# Fitting a minibinder to a hemerythrin-like protein

How do you cover a greasy patch of protein without stranding the polar groups beside it? This site, on a hemerythrin-like domain-containing protein from Pseudomonadota, mixes prolines, isoleucines and other nonpolar residues with a glutamate and a lysine. Burying the former is usually favorable, while the charges need either water or a partner.

The target sequence: MTTIAEFMANDHQACDAKFADAEAAALTDDWSQAEPAFNAFRDGMARHFRMEEDVLFPALKSSGGPAGPVHVMLMEHAQIKELVKQMGAAVERKDAQEYGGLSETLLMVMQQHNHKEENILYPITDQILAAQRETLLGQMQAV

The starting minibinder, 66 residues long: RSRAFREAVPAMKEFVAMARRALGDIGELSPEKRAIVIDMKREMFRIQDPDGSDDDFDEALREAFQ

Structure prediction before any mutation:
């Protein structure tokens, strides 16, 4: 059986791979590859956040989960979304230097964010939401 | 003591209790996971009490780990 932590950490890894593909293309000024790679990264991140914001975190809060840590994660989602928006503008301008600087910042923010989720919050979701696990996994796969 | 401090202590206690159940007792948590729990609590405390002192945070932390 797949745990919530395993499913979500695997999705983090998928997003990391898309991030790396987009960065590699942008840093070599290959915008014909960079634009679709960035769009795949952006869309993968947006989908990942929908899994959490529309399914996982509401279920956690409804089941008595920790409101404070969820609030911290949602604030960090807003920070990440803003960075991704600025990176999209850099892609539109075909500005490799601007994209590179933003991607360094995003990498640090994303790693710390994912680290907190994978080590603390996702294990809590598996404990609290065990009875709902299969339903929640199905719902998150359909976002 | 501020309203934010009074509200932060019960929330920190609940989070510690949840982490203990999911990951084991604080005494069984790895140093790395314990540090993450403390960092998240610091972030929570700063959200609730942006003007709070480090001494207030340290006291709330001590109460939450009891």

All structures and effects on binding here are computed from a modelled interface, not measured.

At the start, the binder's first helix lays F15, M18, A22 and L23 across a surface that includes target P66, P69, P123 and I124. On its second helix, K33, I36, V37 and M40 gather around target I120, while E43, M44 and I47 meet the target stretch from G68 to E76.

## M18L and M44Y

The predicted outcome for M18L with M44Y, compared with the starting design, is a wash. Binder residue 18 keeps target P66 and trades G65 for I128. Residue 44 keeps target G68 and trades P69 for H71 and V72. The mutations could be individually neutral or could cancel out, and neither is kept.

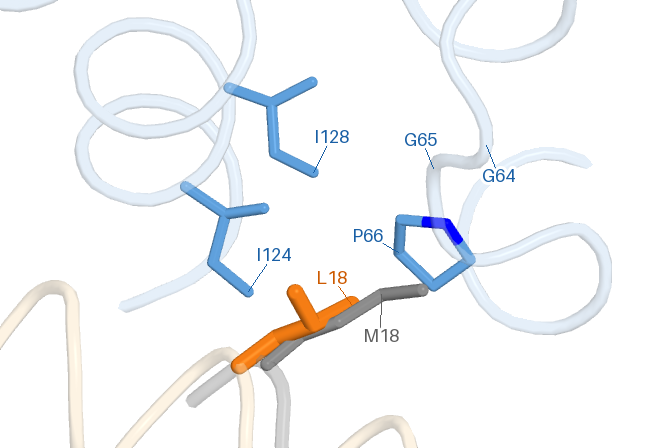
M18L near target G65, P66 and I128, with the old side chain gray, the new one orange and target residues blue. Throughout, dashed lines are the polar contacts of just the one model drawn; only those that persist from model to model count as bonds in the text.

## R21K and K33D

The R21K and K33D mutant is predicted to perform worse than the start. Binder R21 only grazes target Q127, whereas K33 hydrogen-bonds to target N119 and leans on I120. A short, negative aspartate may manage neither job, but the mutant cannot be placed reliably, so the cause is uncertain.

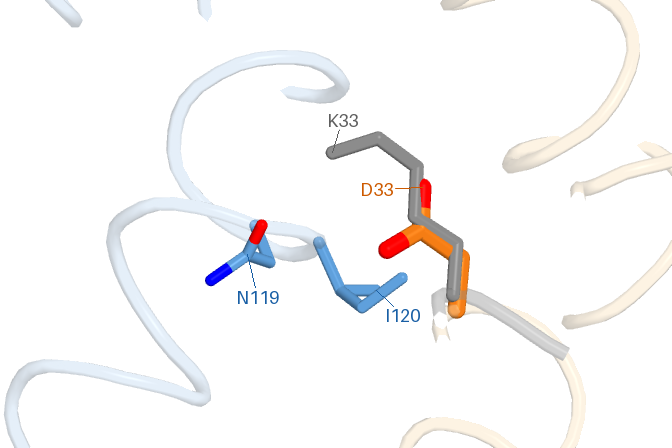
K33D laid onto the earlier design's pose, beside target N119 and I120.

## M18A

Where M18A is made, predicted affinity climbs sharply. Methionine lies against target G65 and P66, while alanine touches P66 and I124. Elsewhere, binder I47 gains target V72, though hydrogen bonds to target N119 and Q127 disappear. A small side chain may let the first helix settle more comfortably than methionine or leucine does. This becomes the best design so far.

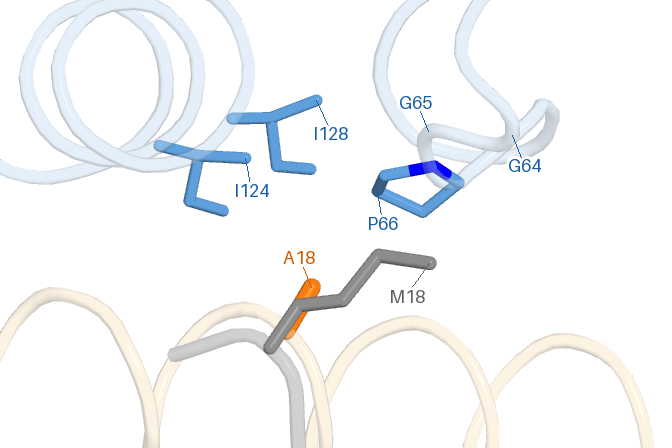
M18A with target G65, P66 and I124.

## I47R

The computed outcome for I47R, against the M18A design, is a large loss. On the second helix, isoleucine nestles against target H71, V72 and M75. The mutant has no dependable placement, but a charged group plausibly suits this largely nonpolar patch poorly.

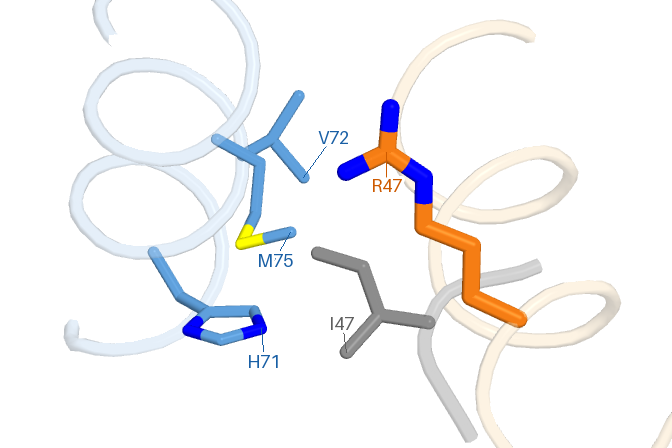
I47R with target H71, V72 and M75.

## P10A and V37L

The P10A and V37L form is predicted to perform far better than the best design so far. Binder residue 10 has no steady target contact before or after, and residue 37 touches target I120 either way. Leucine may fill that space better, and replacing proline may steady the first helix, but the credit cannot be divided. Both mutations are carried forward with M18A.

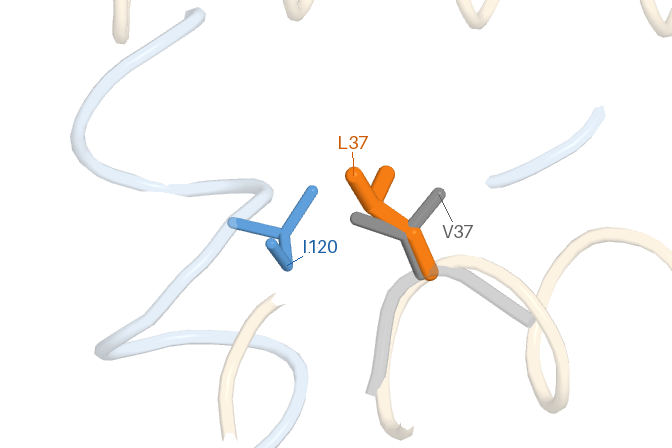
V37L beside target I120.

## E43L and I47R

With E43L and I47R, modelled affinity drops steeply. Binder E43 rests on target V72 and forms a salt bridge with K116, whereas leucine only skims them. Arginine at 47 keeps target M75 but loses H71 and V72. Since I47R was already damaging alone, the leucine's share is unclear.

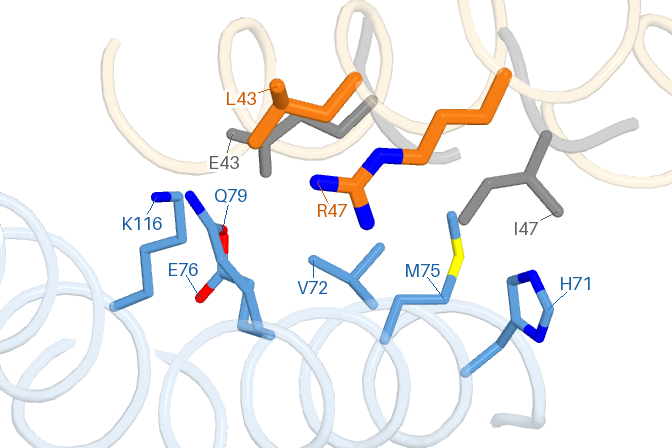
E43L and I47R with target H71, V72, M75, E76 and K116.

## R3E and I47R

For R3E with I47R, the predicted result is a heavy loss against the best design so far. Binder residue 3 makes no lasting target contact in either form. The binder shifts, residue 47 leaves its patch, and the salt bridge from E43 to target K116 breaks. The arginine is the likelier cause.

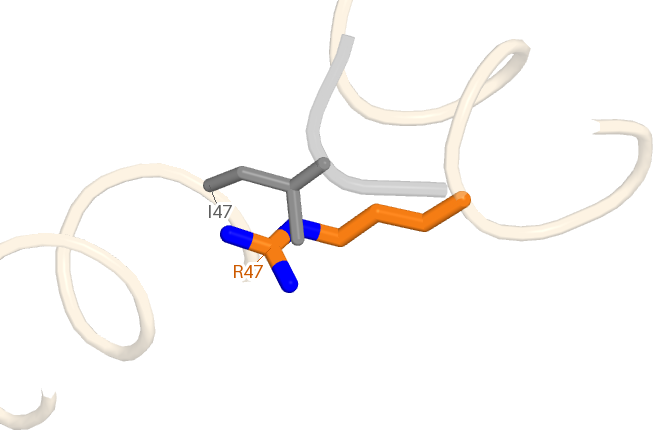
I47R, with the old binder laid onto the new pose.

## R21Y and E43K

The R21Y and E43K mutant is expected to bind far worse than the best design so far. Lysine replaces the binder's negative partner for target K116 with a positive charge, which could be repelled despite target E76 nearby. With no trustworthy pose, though, the tyrosine replacing R21 near target Q127 cannot be cleared.

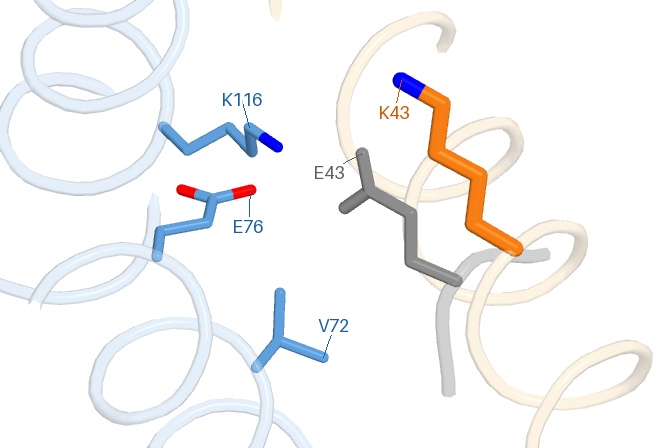
E43K laid onto the earlier design's pose, with target V72, E76 and K116.

## I47R in the P10A, M18A, V37L background

When I47R alone is added to the best design so far, predicted affinity again plunges. The isoleucine's contacts with target H71, V72 and M75 give way to an uncertain placement. The gain from P10A and V37L evidently does not make arginine acceptable here.

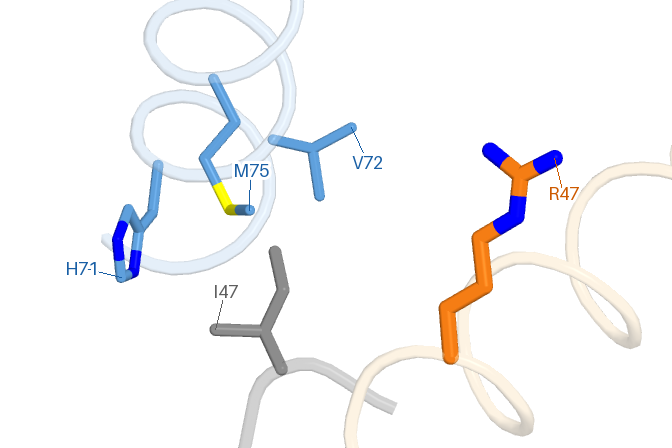
I47R laid onto the earlier design's pose, with target H71, V72 and M75.

## A11E

The modelled outcome for A11E is a draw with the best design so far. On the first helix, alanine has no steady target contact, and glutamate just brushes target G68 and H71. So light a touch seems to add little, and alanine stays.

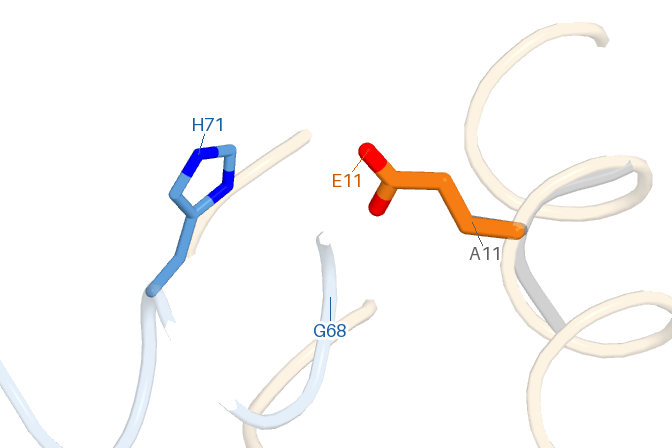
A11E near target G68 and H71.

## K33Y and M40V

The K33Y and M40V form is predicted to fare far worse than the best design so far. Binder K33 lies against target N119, and M40 against target K116 and I120. Valine is shorter and less suited to helices, and tyrosine is bulky. Either could be responsible, and the mutant gives no reliable pose to inspect.

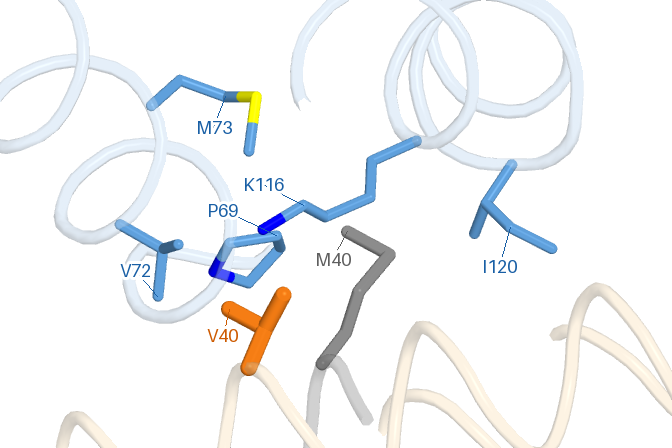
M40V laid onto the earlier design's pose, with target P69, K116 and I120.

## E43G and I47G

Where E43G and I47G are made, computed affinity falls a long way. Binder residue 43 loses its salt bridge and scarcely reaches target V72, while residue 47 loses its patch. Binder D39 picks up a salt bridge to target K116, apparently without making up the difference. The glycines may also loosen the second helix.

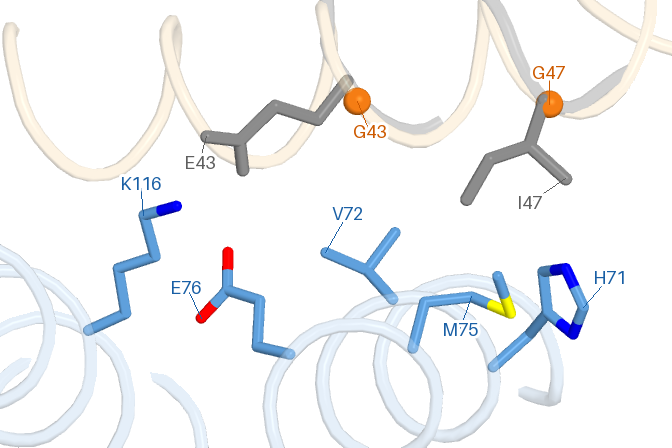
E43G and I47G with target H71, V72, M75, E76 and K116.

## R21Q and M44R

The predicted outcome for R21Q with M44R, relative to the best design so far, is a large loss. Binder M44 covers target G68, P69 and V72, which offer a charged side chain no countercharge. That makes arginine a stronger suspect than the peripheral R21Q, although the mutant's placement is unresolved.

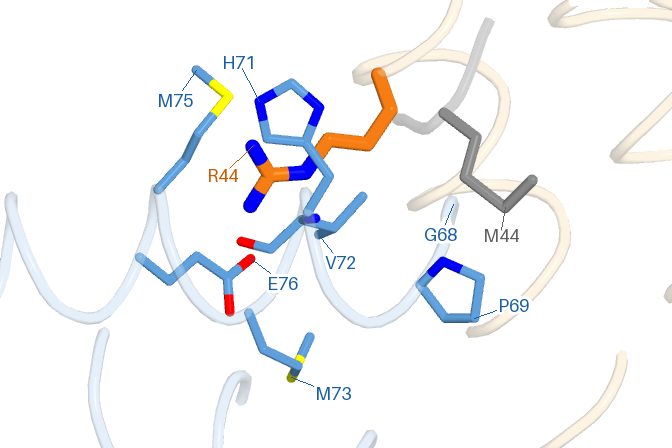
M44R laid onto the earlier design's pose, with target G68, P69 and V72.

## F15M

The F15M mutant is modelled as binding worse than the best design so far. Phenylalanine on the first helix spans target P69, I120 and I124, while methionine keeps only P69. Contacts appear elsewhere, including binder E14 with target P66, but they seem not to replace the broad, rigid ring.

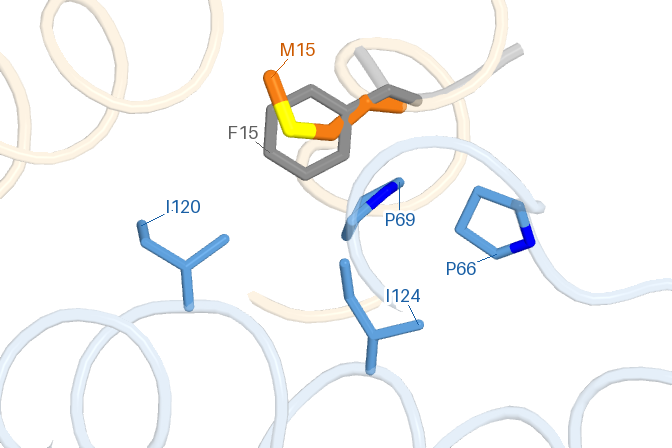
F15M with target P66, P69, I120 and I124.

## L37W and M44F

With L37W and M44F, expected affinity drops sharply. Binder residue 37 still meets target I120, residue 44 keeps target G68 and V72 but loses P69, and binder A22 loses target P123. Tyrosine at 44 was tolerated in an earlier pairing, so tryptophan's bulk may be the problem, though neither mutation is tested alone.

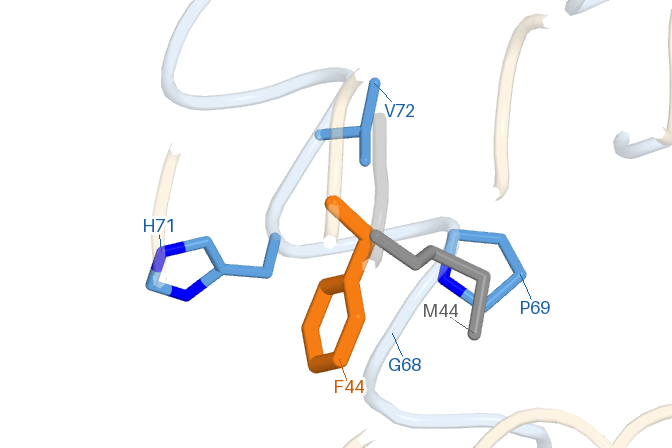
M44F with target G68, P69, H71 and V72.

## D58E

For D58E, the computed result is a tie with the best design so far. This third-helix position has no steady target contact with either acid, and the charge is unchanged. Binder E14 gains a contact with target P66 to no clear benefit, and the mutation is dropped.

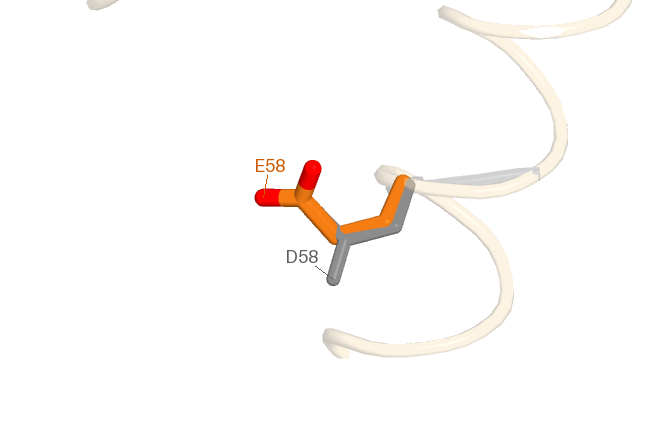
D58E, with no target residue close enough to draw.

## E43Q

The E43Q form is predicted to perform on a par with the best design so far. Glutamate pairs with target K116 but sits near the like charge of target E76. Glutamine hydrogen-bonds to both and still rests on V72. Lost attraction and relieved repulsion may roughly balance, and E43 stays.

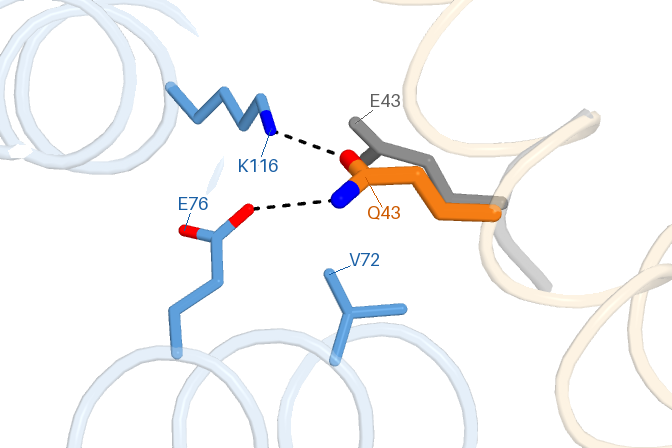
E43Q with target V72, E76 and K116.

## L37F

Where L37F is made, predicted affinity is preserved. The ring touches target I120 as leucine does, while binder I36 loses its own contact there. The extra bulk seems to redistribute the packing without improving it, so leucine is retained.

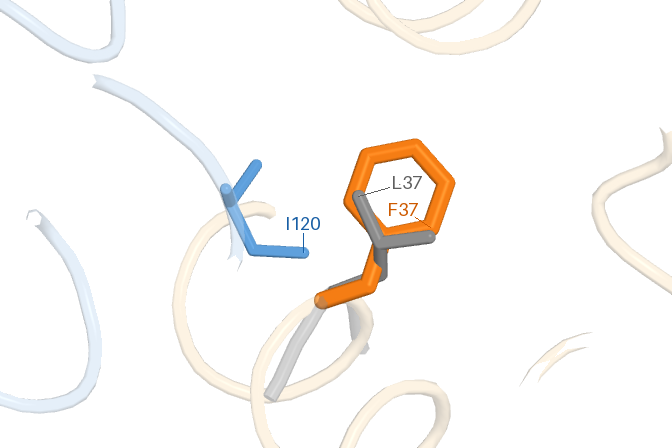
L37F beside target I120.

## The design with P10A, M18A and V37L

The best design overall carries these three mutations. Its interface is modelled with confidence, and it is predicted to bind far better than the start.

Its sequence: RSRAFREAVAAMKEFVAAARRALGDIGELSPEKRAILIDMKREMFRIQDPDGSDDDFDEALREAFQ

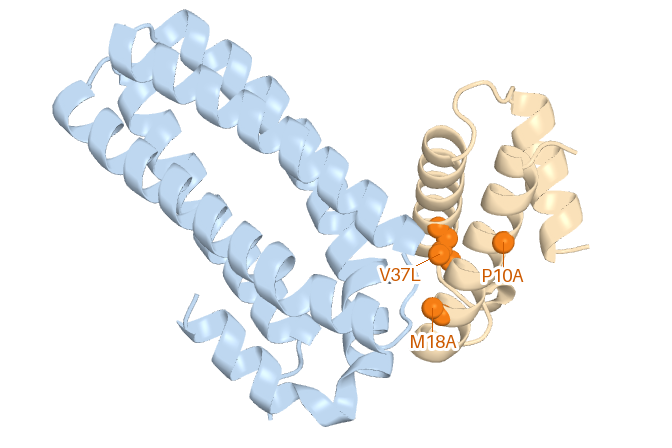
The final complex, with the target pale blue, the binder pale orange and the mutated side chains as orange spheres.

## What this target wants

The predictions favor a mostly nonpolar face built from two helices. On the binder's first helix, they prefer phenylalanine to methionine at 15, bridging target P69, I120 and I124, and a small alanine at 18. Binder A22 and L23 cover the area around target P123, though neither was varied.

On the second helix, I36, L37 and M40 surround target I120, with K33 against target N119. Leucine and phenylalanine serve about equally at 37, and leucine's gain over valine cannot be separated from removing the binder's proline at 10. Farther along, the predictions favor nonpolar M44 and I47 around target V72, plus a glutamate or glutamine at 43 to partner target K116.

The clearest thing to avoid is arginine at binder position 47. Evidence from paired mutations is less certain, but it also argues against aspartate or tyrosine at 33, tryptophan at 37, valine at 40, a positive charge at 43 or 44, and glycines at 43 and 47.